# Designing a minibinder for a Nostocaceae L-fucosyltransferase

The target is an L-fucosyltransferase from Nostocaceae, or possibly one domain of it.

Target sequence: MQNLDNFQPLAKYQENVASLISSIRKQTDIVIGVHIRQGDYQKHQGGRYFYTVEQYLKVMEDVIELFPNQKVTFLICSNNQQDPKYFQHLSYVYGNNHIIEDMYSLAKCDYIITPPSSYTMWASFYGEKPLYMIRNTTKSPKIKDFVHFYQWKGVFSYDEDWSKSFWEWTH

Starting binder sequence: SELARLIREAFRLIARAERKGFSPETERALEKLFASVDEAIQGGGDNPADLARVKRDIREFARSIQ

Predicted starting complex, target first:
Amino acid sequence: MQNLDNFQPLAKYQENVASLISSIRKQTDIVIGVHIRQGDYQKHQGGRYFYTVEQYLKVMEDVIELFPNQKVTFLICSNNQQDPKYFQHLSYVYGNNHIIEDMYSLAKCDYIITPPSSYTMWASFYGEKPLYMIRNTTKSPKIKDFVHFYQWKGVFSYDEDWSKSFWEWTH
Amino acid sequence: SELARLIREAFRLIARAERKGFSPETERALEKLFASVDEAIQGGGDNPADLARVKRDIREFARSIQ
């Protein structure tokens, strides 16, 4: 039998995650996790969910407008290094470039922005954090577009196909 | 869908890995599993070759959990 109180990463990873998140929160009102994935996405199905850095930036800038009078800082986790010059007009911090640490750092953000990805679905589910999956880079997201997976599915409780909402977003 | 079922199974295994701890072998298996699931997503979620790779990577991840 499983519940969220039993889901703990290794203490070392948790210490690194807490340190990173605490340092960011000292400088900001809102922390938004951004998962940037470009490498292998470009070549599959005509790059269906490949987005340029500029397309990520458009979404990030639009999301700032959802939080008037609040300082927003982005935690950027990417599977390939992005040139910092792209983000110099934003408040941002890079993740620790480690698959487990970045996963749990995203889970501690206030909101998560991502291409369709099971990695960030886990982060959203584990952290009980709202998730925006980018499907149309010309659409400006609204707060209602951030999905609360944990509110829909309970923790492994039945045969309900809680992943169906994610799948419908990608189609 | 079959992909949605496989994602649910993957999440149950990640929860078990958290309780057992992540070894270097378990971390590599998890990274490979995320990659194959995300390739299946890119392929529309109904490509049999993609689904077979996800199933293989689920088995390998499950085996790696101590």

Every structure and every effect on binding described here comes from computation, not from experiment.

## Variant 1

Problem. The binder's Ser23 sits in the loop between its two helices and has no steady contact with the target. Is Ser23Thr a predicted gain, a loss, or neutral for binding?

Solution. A gain. Thr23 also lacks a steady contact, so the interface does not explain the result. The change is carried forward.

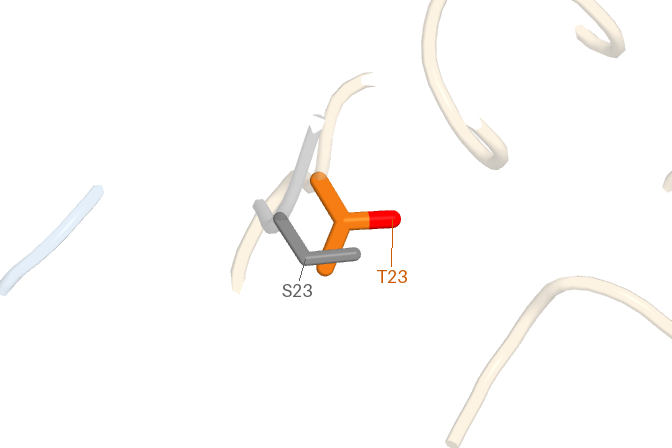
Ser23Thr, with no target residue near enough to draw; close-ups show old side chains in gray, new ones in orange and target residues in blue. These views use one predicted model apiece and draw its polar contacts as dashes; some don't hold up in repeat predictions, and the text doesn't count them.

## Variant 2

Problem. The binder's first residue, Ser1, rests against target Trp167. Rate Ser1Glu for predicted binding: helps, hurts, or neutral?

Solution. It hurts, and Ser1 stays. The binder shifts, and Glu1 only grazes target Ser163 and Trp167. A longer, charged side chain may sit less comfortably beside the indole ring.

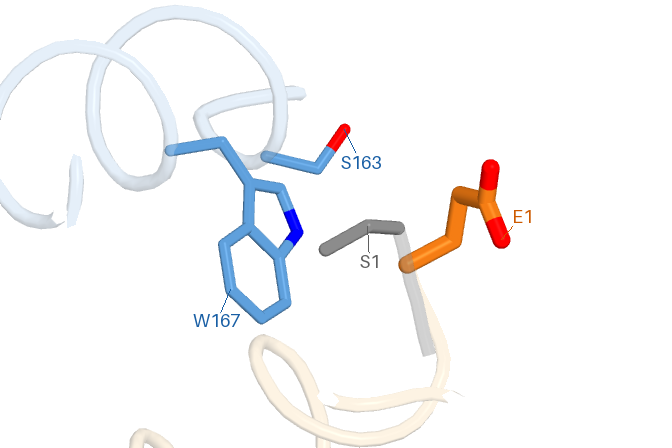
Ser1Glu with target Ser163 and Trp167.

## Variant 3

Problem. Binder Ala4 touches target Ser163, Glu39 brushes target Tyr41, and Gln42 lies against target Tyr49. Binder Asp38 forms a salt bridge with target Arg37 and hydrogen bonds with target Ser117 and Ser118. Can you tell how predicted binding shifts, if at all, with Ala4Asn, Asp38Thr, Glu39Lys and Gln42Ser?

Solution. It drops sharply, and the variant is discarded. The binder cannot be placed reliably. Losing the Asp38 carboxylate is a plausible cause, though the changes are not separated here.

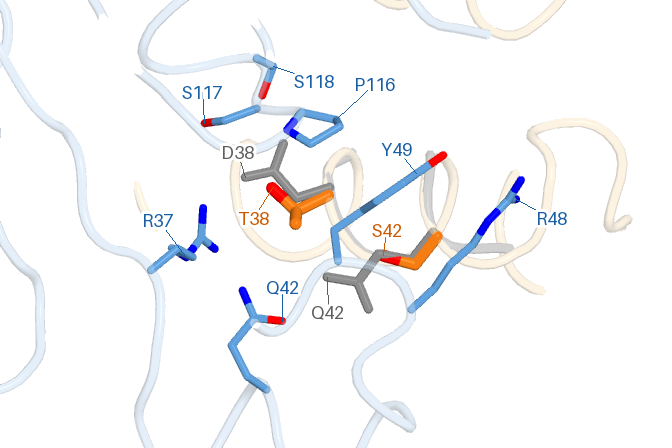
Asp38Thr and Gln42Ser, laid onto the earlier design's pose, near target Arg37, Tyr49, Ser117 and Ser118.

## Variant 4

Problem. Glu27, in the binder's second helix, hydrogen-bonds to target Tyr13 and lies against target Ile100. Label Glu27Ile as a predicted gain, a loss, or neutral.

Solution. A gain, and this becomes the best design so far. Ile27 gives up the hydrogen bond but keeps Ile100, a neighbor that probably prefers a hydrocarbon to a charge. The binder also shifts, bringing its Leu3 and Ile41 onto target Tyr158 and its Arg12 onto target Trp169, which may contribute.

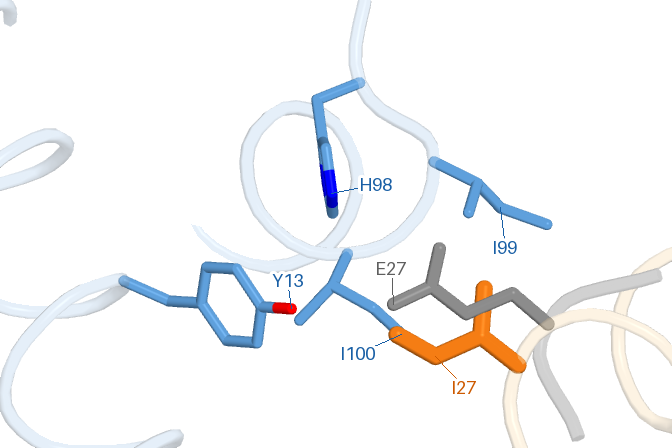
Glu27Ile with target Tyr13, His98, Ile99 and Ile100.

## Variant 5

Problem. Binder Ile7 touches target Trp162, Arg19 skims Thr170, and Glu39 meets His44. Binder Phe34 nestles among target Ile99, Met103, Ser118 and Tyr119. Rate Ile7Met, Arg19Met, Phe34Trp and Glu39Asn together: are they expected to help, hurt, or be neutral?

Solution. They hurt, and none is kept. Met7 moves to target Ser118, Met121 and Tyr158, Met19 has no steady partner, and Asn39 hardly reaches His44. Trp34 keeps the same neighbors and may crowd them, but no single change can be blamed.

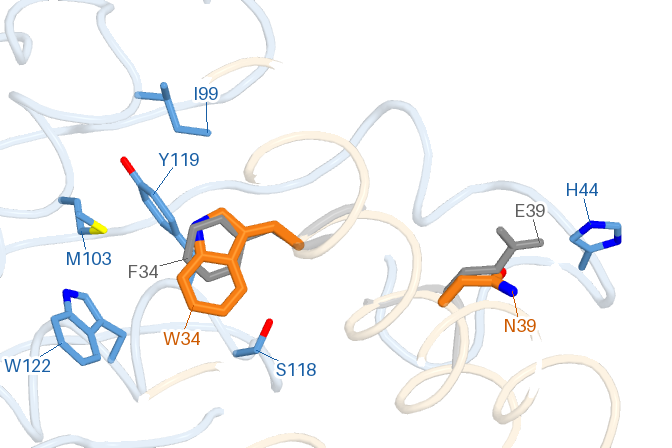
Phe34Trp and Glu39Asn with target His44, Ile99, Met103 and Tyr119.

## Variant 6

Problem. Binder Arg8 lies against target Glu160, Trp162 and Trp169. Binder Arg12 also touches Trp169, Ile14 meets Trp122, and Gly44 grazes Arg48. How does predicted binding shift, if at all, with Arg8Met, Arg12Leu, Ile14Asn and Gly44Asp?

Solution. It shifts downward, so the variant is set aside. Met8 and Leu12 retain aromatic partners, and Asp44 gains a salt bridge with target Arg48. However, polar Asn14 now faces Trp122, and binder Phe34 loses target Met103. Poorer hydrophobic packing may outweigh the new charge pair.

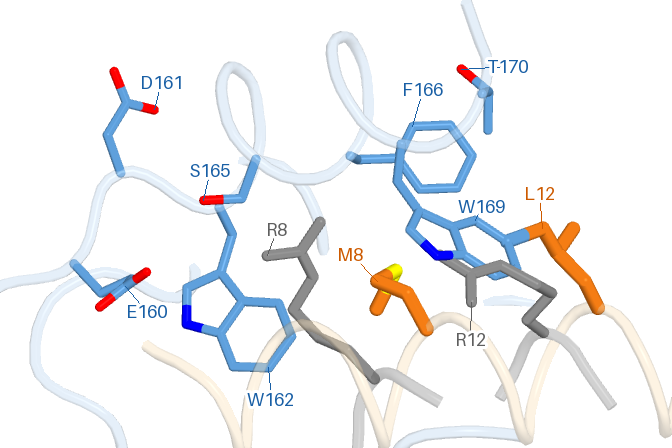
Arg8Met and Arg12Leu near target Glu160, Trp162, Phe166 and Trp169.

## Variant 7

Problem. Phe11, in the binder's first helix, sits among target Met121, Trp122, Phe125, Trp152 and Trp162. Binder Ala4 touches target Tyr158 and Glu160, Arg8 touches Glu160, Trp162 and Trp169, and Ile27 touches Ile100. Label Ala4Lys, Arg8Met, Phe11Leu and Ile27Leu together as a predicted gain, a loss, or neutral.

Solution. A large loss, and nothing is kept. No trustworthy binding arrangement emerges. Leucine may underfill the aromatic pocket around position 11, although the other changes could share responsibility.

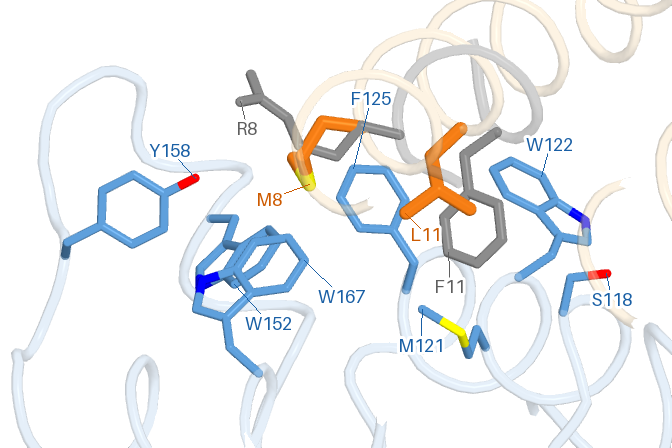
Phe11Leu and Arg8Met near target Met121, Trp122, Phe125 and Trp152.

## Variant 8

Problem. Glu31, in the binder's second helix, rests on target Ile99. Rate Glu31Ala for modelled binding: helps, hurts, or neutral?

Solution. It hurts, so Glu31 stays. Alanine scarcely reaches Ile99, and the binder shifts. Its Phe22 gains target Tyr13, but Leu3 loses Tyr158, and Arg8 and Phe11 lose Trp162. Glutamate's carbon chain may help seat the binder in this design.

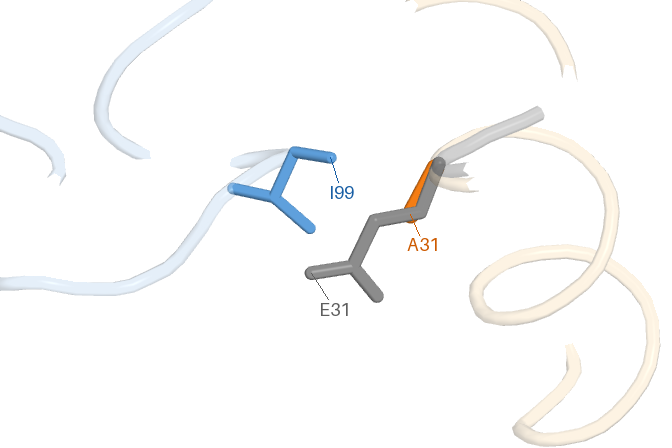
Glu31Ala with target Ile99.

## Variant 9

Problem. Binder Glu18 hydrogen-bonds to target Tyr104 and Tyr126 and touches target Leu10. Binder Leu3, Ile14 and Glu31 meet target Tyr158, Trp122 and Ile99, respectively. Which way, if any, does predicted binding move with Leu3Met, Ile14Ala, Glu18Asn and Glu31Gln?

Solution. Steeply downward, and the variant is dropped. Asn18 keeps the hydrogen bonds and Gln31 keeps Ile99, but Met3 only brushes Tyr158, and binder Phe34 trades target Met103 for Trp122. Ala14 still touches Trp122. Smaller side chains at 14 and 18 may fit more loosely, though neither is tested alone.

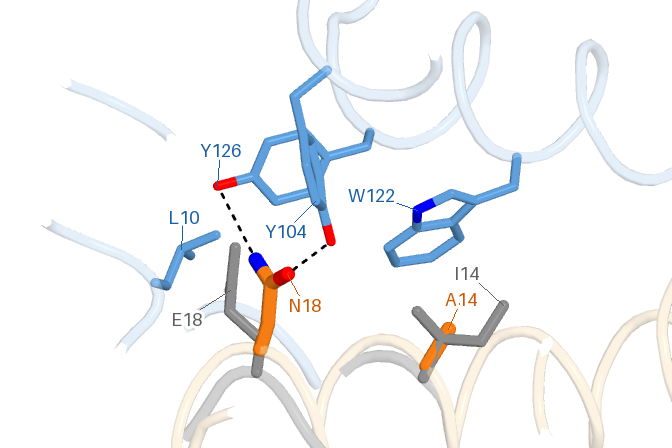
Glu18Asn and Ile14Ala with target Leu10, Tyr104, Trp122 and Tyr126.

## Variant 10

Problem. Binder Arg12 touches target Trp169 and binder Gln42 touches target Tyr49, while the binder's Lys20 and Gly21 have no steady partners. Is the combination of Arg12Gln, Lys20Arg, Gly21Glu and Gln42Leu a predicted gain, a loss, or neutral?

Solution. A loss, and it is not kept. Gln12 leaves Trp169, Arg20 remains free, Glu21 reaches target Pro9, and Leu42 keeps Tyr49. The binder shifts, and its first helix loses contacts with target Tyr158 and Trp162. Replacing the flexible loop glycine could contribute, but the cause is unresolved.

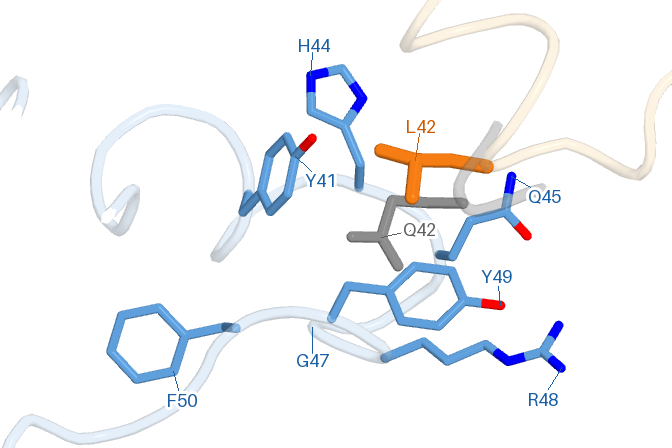
Gln42Leu near target His44, Gln45, Arg48 and Tyr49.

## Variant 11

Problem. Ala4, early in the binder's first helix, touches target Tyr158 and Glu160. Rate Ala4Leu for predicted binding: helps, hurts, or neutral?

Solution. Roughly neutral, and Ala4 stays. Leucine keeps the same partners, while binder Leu3 and Ile41 lose Tyr158. Any benefit from extra bulk may be offset by those losses.

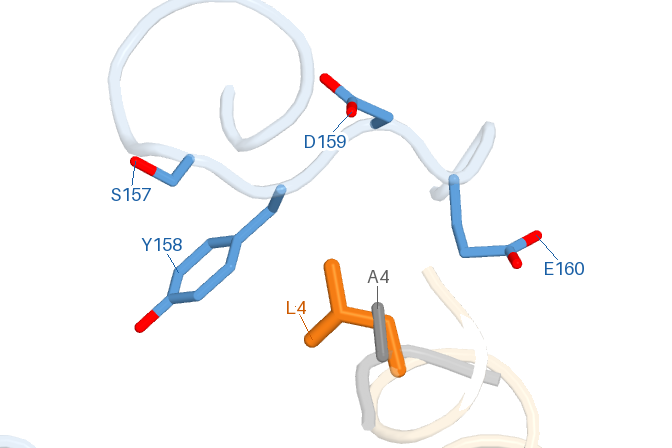
Ala4Leu near target Tyr158, Asp159 and Glu160.

## Variant 12

Problem. Leu30, in the binder's second helix, lightly brushes target Ile100. Can you say how computed binding shifts, if at all, with Leu30Phe?

Solution. It falls a long way, so Leu30 stays. Phe30 reaches target Ile99, Ile100, Met103 and Tyr119, but binder Phe22 loses Tyr104 and binder Phe34 loses Met103. The new ring probably intrudes on a surface its neighbors already cover.

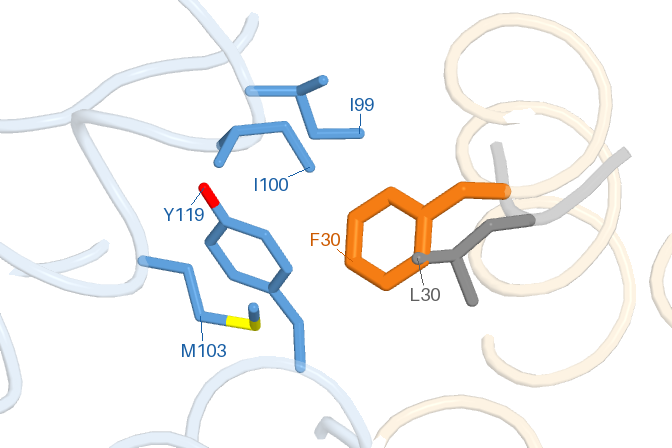
Leu30Phe with target Ile99, Ile100, Met103 and Tyr119.

## Variant 13

Problem. Binder Phe11 occupies the pocket formed by target Met121, Trp122, Phe125, Trp152 and Trp162. Label Phe11Tyr as a predicted gain, a loss, or neutral.

Solution. A large loss, and Phe11 stays. Tyr11 hydrogen-bonds to the backbone of target Ser118 and Trp122 and still touches Met121 and Trp122, but leaves the other aromatic rings. Binder Leu3, Arg12 and Ile41 also lose contacts. Accommodating the hydroxyl seems to pull the ring from its hydrophobic seat.

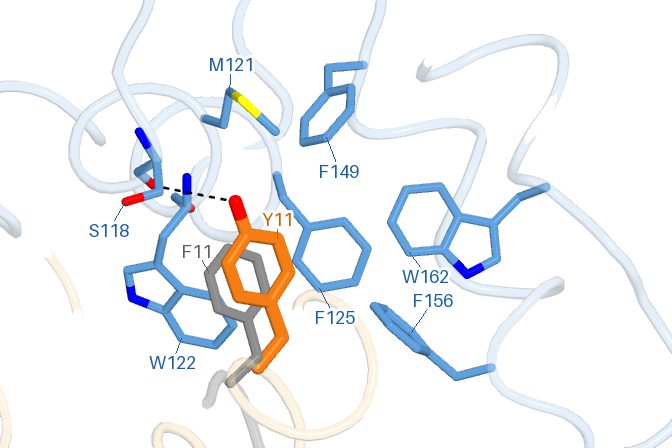
Phe11Tyr near target Ser118, Met121, Trp122 and Phe125.

## Variant 14

Problem. Phe22, in the binder's connecting loop, lies against target Leu10, Ile100 and Tyr104. Is Phe22Gly expected to help binding, hurt it, or be neutral?

Solution. It hurts greatly, and Phe22 stays. The binder shifts, and Gly22 makes only a backbone-to-backbone hydrogen bond with target Asn6. That probably cannot replace a ring covering a hydrophobic patch.

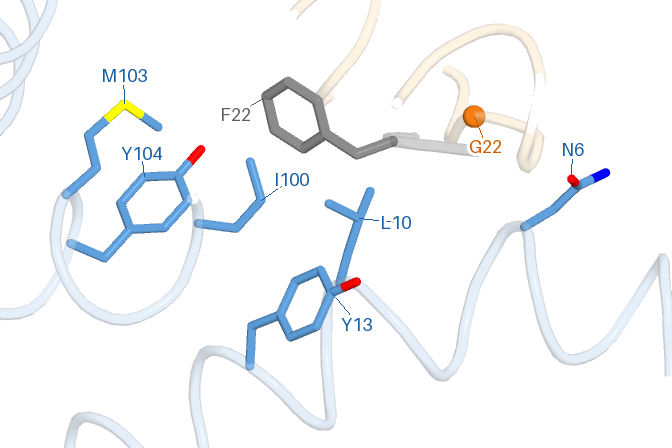
Phe22Gly with target Asn6, Leu10, Ile100 and Tyr104.

## Variant 15

Problem. Asp38, in the binder's second helix, pairs with target Arg37 and hydrogen-bonds to target Ser117 and the backbone of Ser118. How does predicted binding shift, if at all, with Asp38Asn?

Solution. It drops steeply, and Asp38 stays. The binder no longer has a dependable placement. Asparagine is nearly the same shape, but it is uncharged and swaps an accepting oxygen for a donor group. The site therefore appears to need the carboxylate, which also fits the variant containing Asp38Thr.

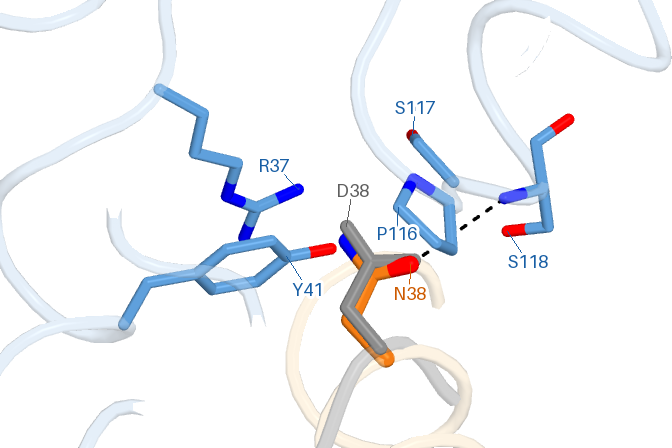
Asp38Asn with target Arg37, Ser117 and Ser118.

## Variant 16

Problem. Arg8, in the binder's first helix, lies against target Glu160, Trp162 and Trp169. Label Arg8Trp as a gain, a loss, or neutral for modelled binding.

Solution. About neutral, and Arg8 stays. Trp8 keeps the target tryptophans and exchanges Glu160 for Phe125. Either flat side-chain group can lie against aromatic rings, which may explain the tolerance.

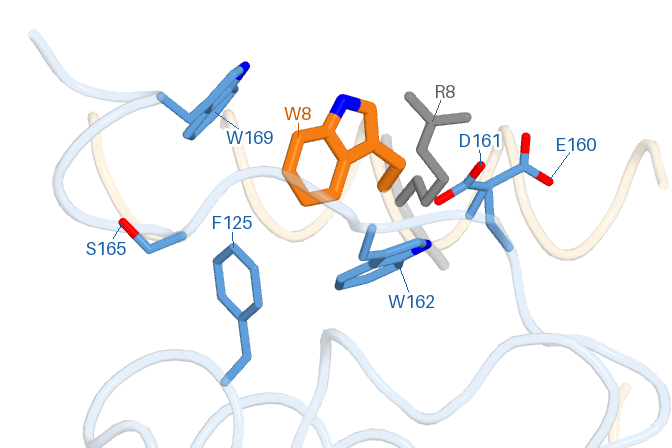
Arg8Trp near target Phe125, Glu160, Trp162 and Trp169.

## Variant 17

Problem. Binder Ala4 touches target Tyr158 and Glu160, Phe11 fills the aromatic pocket at Trp122, and Glu18 hydrogen-bonds to Tyr104 and Tyr126. Binder Ile41 meets target Tyr49, Pro116, Ser117 and Tyr158. Rate Ala4Glu, Phe11Trp, Glu18Arg and Ile41Val together for predicted binding: helps, hurts, or neutral?

Solution. They hurt severely and are discarded. The bound position is too uncertain to show contacts. Tryptophan may overfill the pocket and arginine may disrupt the tyrosine hydrogen bonds, but neither effect is isolated.

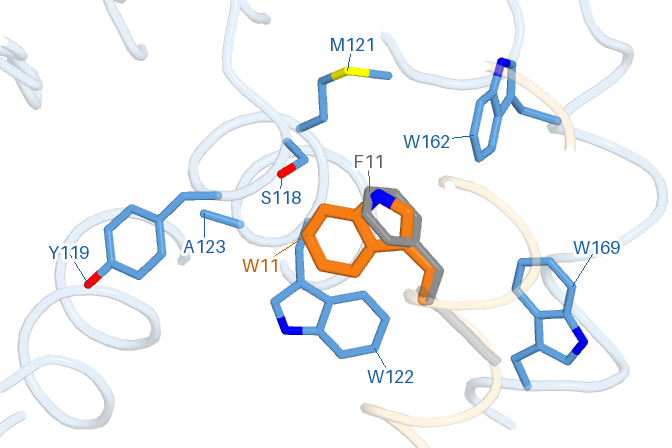
Phe11Trp, laid onto the earlier design's pose, near target Met121, Trp122 and Trp162.

## Variant 18

Problem. Along the binder's second helix, Glu31 touches target Ile99, Ala35 grazes target Arg37, Val37 meets target Ser118, and Gln42 meets target Tyr49. Can you tell how predicted binding shifts, if at all, with Glu31Ala, Ala35Asp, Val37Thr and Gln42Asp?

Solution. It shifts upward, and all the changes are kept. Thr37 hydrogen-bonds to target Ser118. Asp42 forms a salt bridge with target Arg37, touches Gln45 and makes a backbone hydrogen bond to Arg48. Asp35 has no steady partner, and Ala31 only skims Ile99. Binder Phe22 and Leu30 gain target Met103, while Leu3 and Ile41 lose Tyr158. Since Glu31Ala is unfavorable alone, the new polar contacts plausibly drive the gain, though no single change can be credited.

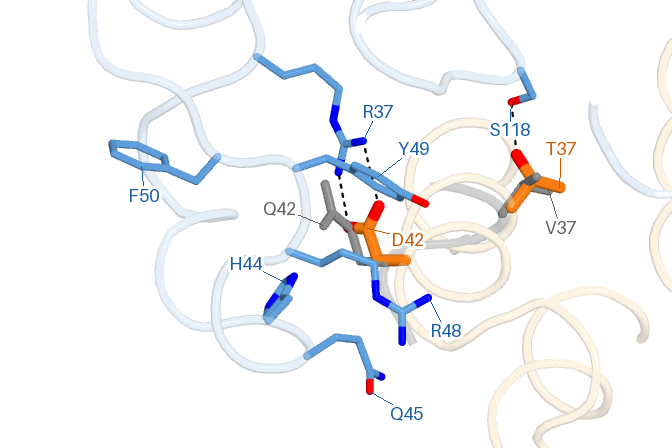
Gln42Asp and Val37Thr near target Arg37, Gln45, Arg48 and Ser118.

## What this target wants from a binder

The best design overall is variant 18, which carries Ser23Thr, Glu27Ile, Glu31Ala, Ala35Asp, Val37Thr and Gln42Asp. Its interface is modelled with confidence, and its predicted binding is far better than that of the start.

Final binder sequence: SELARLIREAFRLIARAERKGFTPETIRALAKLFDSTDEAIDGGGDNPADLARVKRDIREFARSIQ

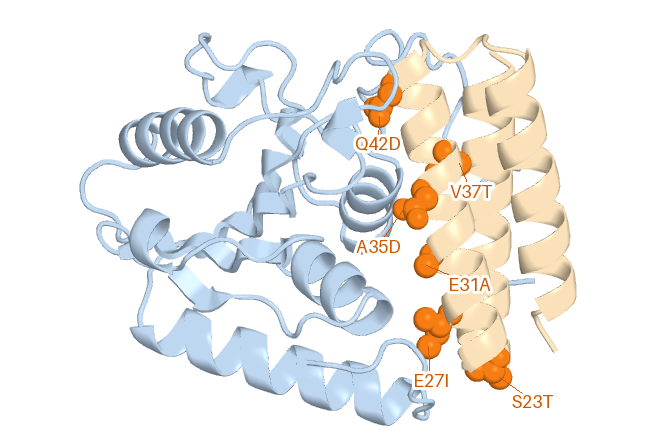
The final complex, with the target in pale blue, the binder in pale orange and side chains that differ from the start as orange spheres.

The predictions favor a binder that covers two hydrophobic regions. Binder Phe11 fills the pocket at target Met121, Trp122 and Phe125, with Ile14 alongside. Binder Phe22, Ile27, Leu30 and Phe34 cover the surface around target Ile99, Ile100 and Met103. Phenylalanine is favored at 11 and 22, isoleucine over glutamate at 27, and leucine over phenylalanine at 30.

They also favor a carboxylate at binder position 38, facing target Arg37, Ser117 and Ser118. Binder Thr37 and Asp42 extend this polar network, and Glu18 hydrogen-bonds to target Tyr104 and Tyr126, although these are tested only in combinations. Thr23, which touches target Phe7 in the final model, is preferred to serine. Binder positions 4 and 8 tolerate leucine and tryptophan, respectively, without clear benefit.

The predictions argue against neutralizing binder Asp38, adding a hydroxyl to Phe11, removing the Phe22 ring or crowding position 30. A new contact is a poor bargain when it displaces packing that already fits.